The starting design is an antibody Fv modeled against a Fido domain-containing protein from Bacillales, where it sits on a helix and strand near the C-terminus.

Target sequence: MTRFLTEKEIIFLNALLIEKYTPGEQKGVKSPELLNSAVNRPKQSAFGQDAYPTLWLKAAALYASLCQNHPFHNANKRTGFAAMKQFLWLNGYRFAASEKEAEDYTVKVVTDKPSIEEIAMWIERWAEKR

Starting design: VH: QVQLQESGPGLVKPSETLSLTCTVSGFSVTDRKLHWVRQAPGKGLEWLGVIYRSGSTDYNTPFTSRLTISVDTSKNQFSLKLSSVTAADTAVYYCARWEDKALLHWGQGTLVTVSS VL: EIVLTQSPDFQSVTPKEKVTITCRASQSVGDSLHWYQQKPDQSPKLLIKHASESASGIPSRFSGSGSGTDFTLTINSLEAEDAATYYCQQYYSYPPTFGQGTKLEIK

This is the structural model for those sequences.
Amino acid sequence: MTRFLTEKEIIFLNALLIEKYTPGEQKGVKSPELLNSAVNRPKQSAFGQDAYPTLWLKAAALYASLCQNHPFHNANKRTGFAAMKQFLWLNGYRFAASEKEAEDYTVKVVTDKPSIEEIAMWIERWAEKR
Amino acid sequence: QVQLQESGPGLVKPSETLSLTCTVSGFSVTDRKLHWVRQAPGKGLEWLGVIYRSGSTDYNTPFTSRLTISVDTSKNQFSLKLSSVTAADTAVYYCARWEDKALLHWGQGTLVTVSS
Amino acid sequence: EIVLTQSPDFQSVTPKEKVTITCRASQSVGDSLHWYQQKPDQSPKLLIKHASESASGIPSRFSGSGSGTDFTLTINSLEAEDAATYYCQQYYSYPPTFGQGTKLEIK
Repeated sequence: MTRFLTEKEIIFLNALLIEKYTPGEQKGVKSPELLNSAVNRPKQSAFGQDAYPTLWLKAAALYASLCQNHPFHNANKRTGFAAMKQFLWLNGYRFAASEKEAEDYTVKVVTDKPSIEEIAMWIERWAEKR
Repeated sequence: QVQLQESGPGLVKPSETLSLTCTVSGFSVTDRKLHWVRQAPGKGLEWLGVIYRSGSTDYNTPFTSRLTISVDTSKNQFSLKLSSVTAADTAVYYCARWEDKALLHWGQGTLVTVSS
Repeated sequence: EIVLTQSPDFQSVTPKEKVTITCRASQSVGDSLHWYQQKPDQSPKLLIKHASESASGIPSRFSGSGSGTDFTLTINSLEAEDAATYYCQQYYSYPPTFGQGTKLEIK
């Protein structure tokens, strides 16, 4: 059974990442509606079938939504990446890409807006069973 | 015990399709990333491609038009097909399992010779 | 793709000598580099992982060092069984690539 992140858990990640990397930037949610949307996107279904049927597609949906839609005041890219890693971890996988590889791809997610399927393949490429 | 073993014809004619199977035991083919690597006689290791748990693949650029990697879950096997072979495709072919960021488990290798 | 260049291509060595093999990456790979040993007619075997961490069951005479673009495999007090070809491999980015290999022979 898939363990999904809550809004509270993702808000906590945002606060931690600002404290670590950009202290002084405003923490917290800019748009509660966009955060709710991002958190629930991986859970979407239609006609009894998941819109994102694999763990990788679910992770990609969460990651892309947080990085691209900016539900937080600051650190949306970092929060999106950290949330994706935490989602994998809670579901039995470690994300093993180097820091540089992950930074570059996260920028690509925002600038090039790859498909969810393309993002899911990148996630799966670097995921390792723990 | 994790084991991988390559099998297939040792001789393939030019322009035909090279077809190899890797039979695995100790794990399911759907549980790990599975790779093909080859080594021409007297030469170095050349990464060919990978199949992911989802069935998606990545191929090394020179092989994208000729290479197909696939899985047969009912037989716990994965396979390699390389079309339009030439003498340059003569090599020992290895299947290998990626674990903890490395190619940790390798098959014993099988020599495929491309000759008339 | 990241090109790995090993040096030397070939070395003839005497038992009990210290042997050093280098691997240079075309761009930084951090510590995301492995060393494999391949004895004649055998499949490759993981020797050193993450630039410097010995794989399970590997004799202590083997060590790795380096980061970024320059990496070294060292064999302290070479033994006859160490006659093999050694490959570096990066896993920093896709595709994973191998160096061209360094062959060690016993004099």

Numbering is sequential along each chain. Heavy K33 and CDR-H2 engage target E124 and R125 on the helix, CDR-H3 meets target E128 on the strand, and CDR-L3 rests against target S98, K100, R125 and W126. All structures and effects on binding are computed predictions, not measurements.

The first candidate carries heavy E99->D, at a CDR-H3 position with no stable target contact. In the model, it appears to leave binding unaffected. The shorter acid also makes no steady contact, which probably explains the tie, and the starting sequence remains the working design.

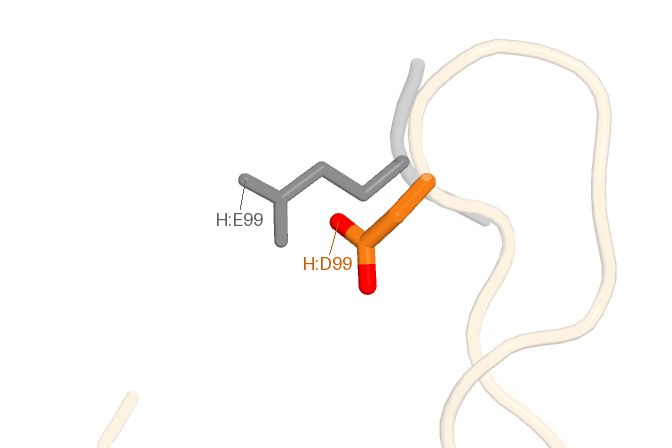
Heavy E99->D is shown with the old side chain gray and the new orange; target residues, blue in close-ups, are too distant to appear. Each close-up shows one of several predicted models, with close polar atoms joined by dashes; only those that persist from model to model count as bonds in the text.

Heavy R53->S changes a CDR-H2 residue whose backbone hydrogen-bonds to target E124. This variant is a stronger predicted binder and becomes the working design. Serine keeps the backbone bond, and heavy S56 now packs against target M121. A smaller side chain may let the loop settle against the helix.

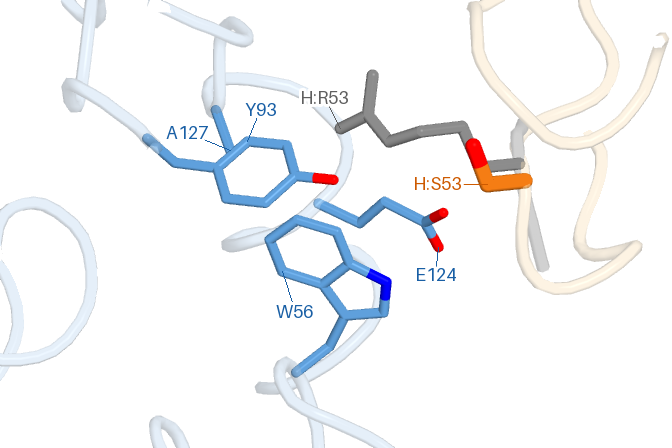
Heavy R53->S is shown with target W56, Y93, E124 and A127.

Heavy D100->Y replaces a CDR-H3 aspartate that forms a salt bridge with target R94 and lies near the like-charged target E128. The result is likely a poorer binder than the working design. Tyrosine only grazes target E128, heavy S56 loses target M121, and heavy R32 is no longer near target K129. The salt bridge seems to be worth more than any relief from repulsion.

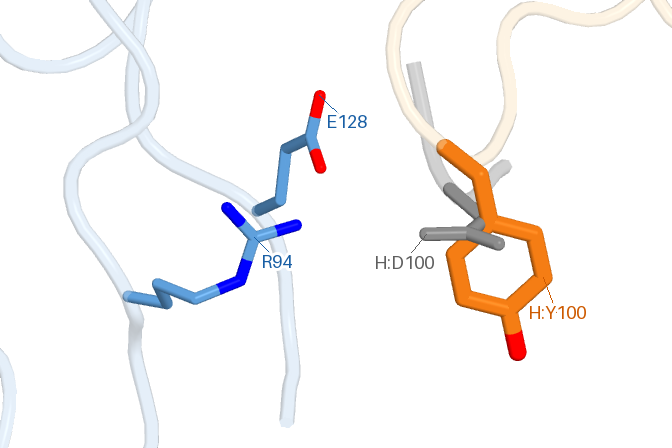
Heavy D100->Y is shown with target R94 and E128.

In CDR-H1, heavy R32->F removes a positive charge close to target K129. The substitution is predicted to render the Fv less potent at binding. Phenylalanine finds no lasting contact, and since removing a like charge would ordinarily help, the contacts do not explain the decline.

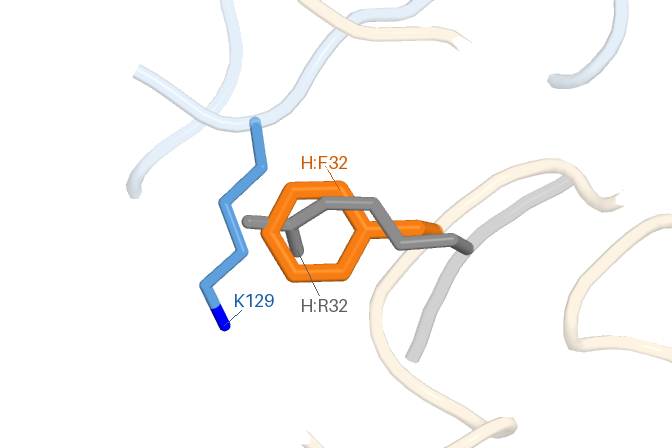
Heavy R32->F is shown with target K129.

Heavy K101->Y alters a CDR-H3 lysine that packs against target A96 and E128 and hydrogen-bonds to the latter through its backbone. As modeled, it appears to impair binding. The Fv cannot be placed reliably, so no new contacts can be assigned. A rigid ring may fit poorly where the flexible lysine lay.

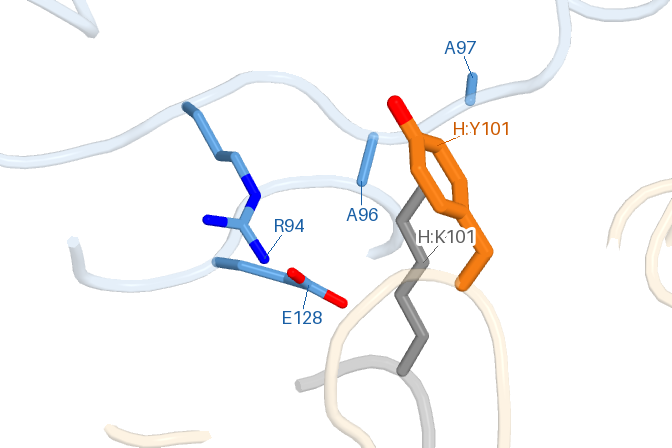
Heavy K101->Y is shown with target R94, A96, A97 and E128.

Light Y94->F removes the hydroxyl from a CDR-L3 ring lying against target R125 and W126. This candidate is computed to bind more strongly and is carried forward. Phenylalanine packs against target R125 alone. The hydroxyl seems dispensable, but no new contact accounts for the gain.

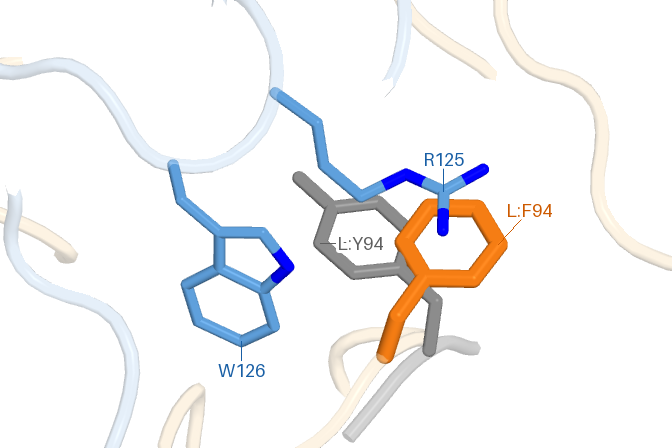
Light Y94->F is shown with target R125 and W126.

Heavy S54->K replaces a CDR-H2 serine that hydrogen-bonds to target E124 through both backbone and side chain. The prediction is a far poorer binder, with no dependable placement on the target. Although lysine complements the glutamate's charge, it is probably too long to reproduce the serine's close hydrogen bonding.

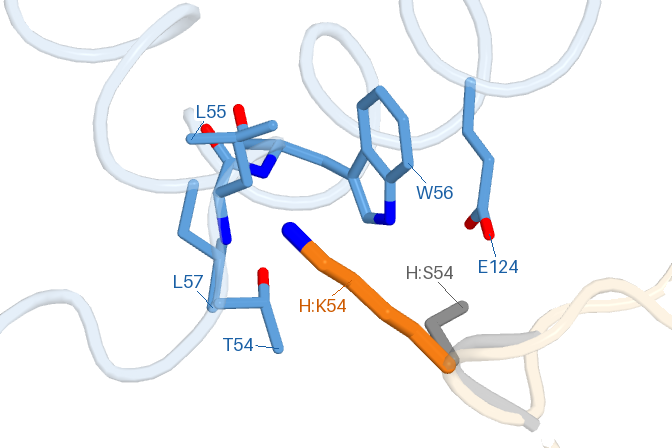
Heavy S54->K, overlaid on the earlier design's pose, is shown with target T54, L55, W56, L57 and E124.

Heavy K101->I changes the lysine that, in the current working design, packs against target A96 and hydrogen-bonds to its backbone. The substitution lowers predicted binding strength. Isoleucine merely brushes target R94, while heavy K33 gains packing against target R125 and heavy D100 is no longer close to target E128. Together with the tyrosine result, this suggests that the site prefers a flexible, amine-tipped chain to hydrophobic bulk.

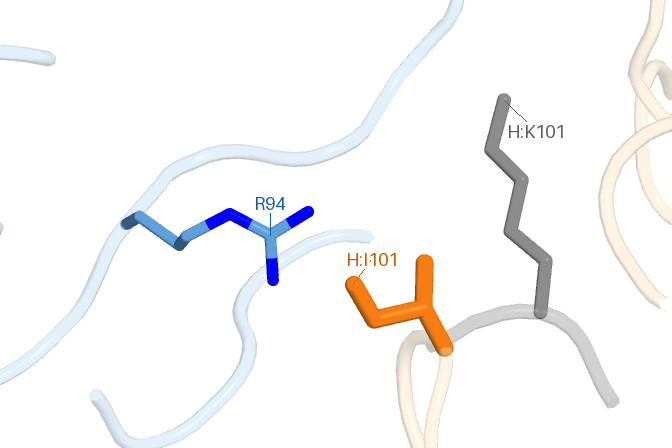
Heavy K101->I is shown with target R94, with the old binder overlaid on the new pose.

Light Y92->N exchanges a CDR-L3 ring resting on target S98 for a small amide. In the model it appears to enhance binding, and it joins the working design. Asparagine makes only glancing contact with target S98 and W126. A compact polar group may suit this loop edge, although the contacts offer no clear explanation.

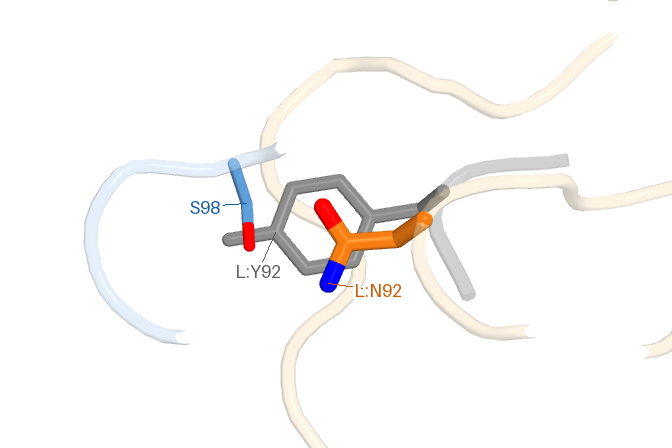
Light Y92->N is shown with target S98.

Heavy S54->K recurs on the updated working design, where the serine still holds target E124 by backbone and side chain. The variant is a much weaker predicted binder. Again no reliable pose emerges, which supports the inference that this position needs a small hydrogen-bonding residue.

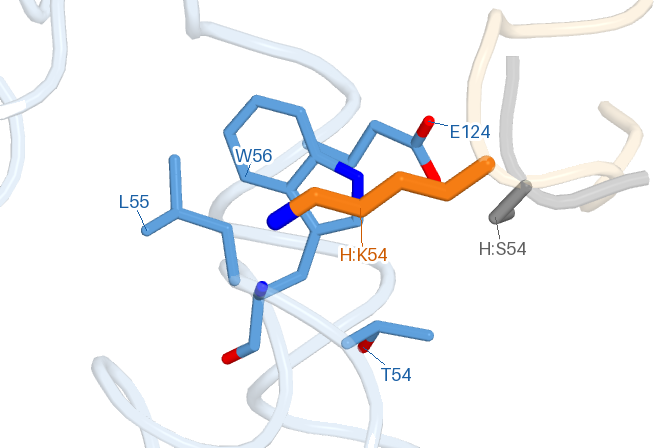
Heavy S54->K, overlaid on the earlier design's pose, is shown with target T54, L55, W56 and E124.

Heavy K33->D reverses the charge of a CDR-H1 lysine that hydrogen-bonds to the backbone of target E124, R125 and A127 and forms a salt bridge with target E128. This candidate is likely a poorer binder than the working design. The Fv adopts a different pose, in which aspartate packs and pairs with target K27. Backbone carbonyls at a helix end favor a positive group, so an acid is probably repelled from the original site.

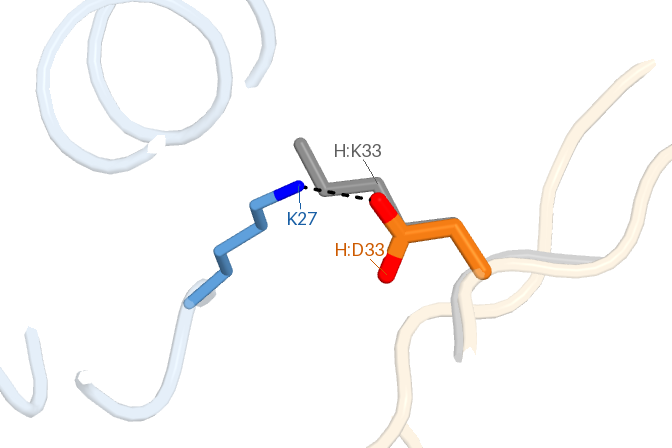
Heavy K33->D is shown with target K27, with the old binder overlaid on the new pose.

Light Y91->K replaces a CDR-L3 ring packed against target W126. It is predicted to render the Fv far less potent at binding. Lysine hydrogen-bonds to the backbone of target R125, and heavy K101 gains packing against target R94. However, the ring's packing is gone, and target E128 loses its salt bridge with heavy K33 and its contacts with heavy D100, including a backbone hydrogen bond. The tyrosine may therefore help position the heavy loops.

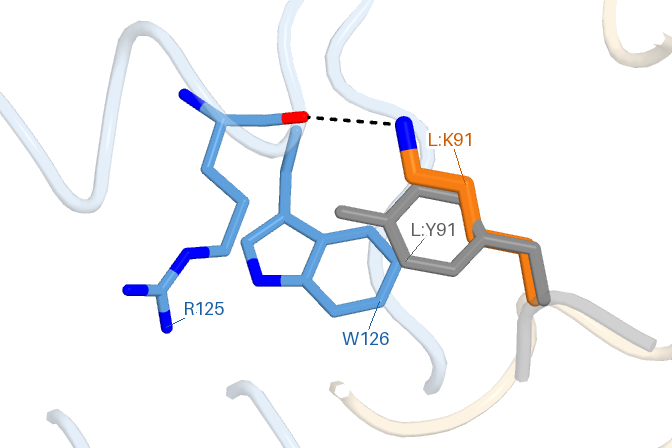
Light Y91->K is shown with target R125 and W126.

Heavy W98->Q changes a CDR-H3 tryptophan that hydrogen-bonds to target E128. The modeled substitution appears to strengthen binding and is retained. Glutamine preserves the bond, and light F94 now packs against target W126. A slimmer donor plausibly gives the neighboring loops room to close on the target.

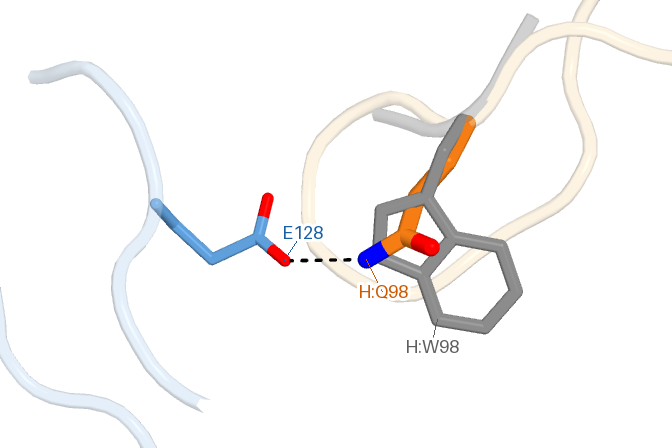
Heavy W98->Q is shown with target E128.

Heavy D58->H replaces the CDR-H2 aspartate that forms a salt bridge with target R125. This variant is expected to bind more weakly than the working design. Histidine still hydrogen-bonds to the arginine, but a mostly neutral ring probably cannot match the attraction of a carboxylate.

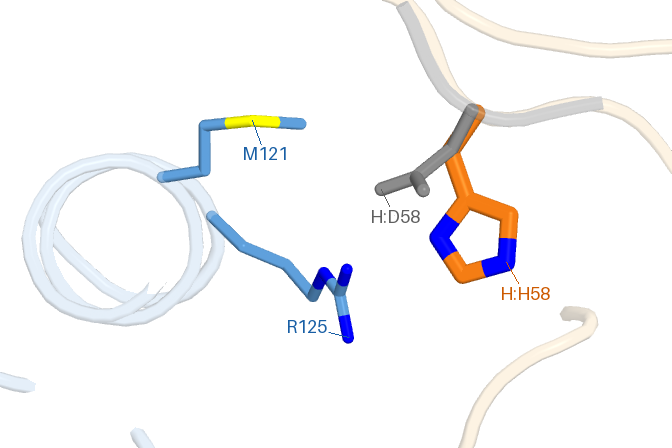
Heavy D58->H is shown with target M121 and R125.

The best design combines heavy R53->S and W98->Q with light Y92->N and Y94->F. Its interface is modeled with confidence, and its predicted binding is far better than that of the starting design.

Final design: VH: QVQLQESGPGLVKPSETLSLTCTVSGFSVTDRKLHWVRQAPGKGLEWLGVIYSSGSTDYNTPFTSRLTISVDTSKNQFSLKLSSVTAADTAVYYCARQEDKALLHWGQGTLVTVSS VL: EIVLTQSPDFQSVTPKEKVTITCRASQSVGDSLHWYQQKPDQSPKLLIKHASESASGIPSRFSGSGSGTDFTLTINSLEAEDAATYYCQQYNSFPPTFGQGTKLEIK

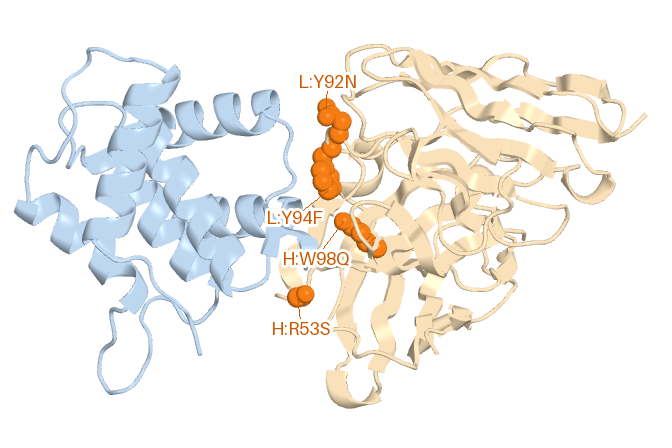
The final complex is shown with the target pale blue, the binder pale orange and side chains that differ from the start as orange spheres.

The predictions favor a binder that grips target E124 through E128 with well-matched polar groups: lysine at heavy 33 for the backbone at the helix end, a small hydroxyl at heavy 54 for target E124, and a slim donor at heavy 98 for target E128. Acids at heavy 58 and 100 pair with target R125 and R94, respectively, and a flexible lysine at heavy 101 reaches target A96. Aromatic rings at light 91 and 94 cover target W126 and R125, while smaller polar residues are preferred at heavy 53 and light 92.

The predictions disfavor removing those salt bridges, placing lysine at heavy 54 or light 91, and introducing bulky hydrophobic side chains at heavy 32, 100 or 101, even where that would relieve a nearby like charge.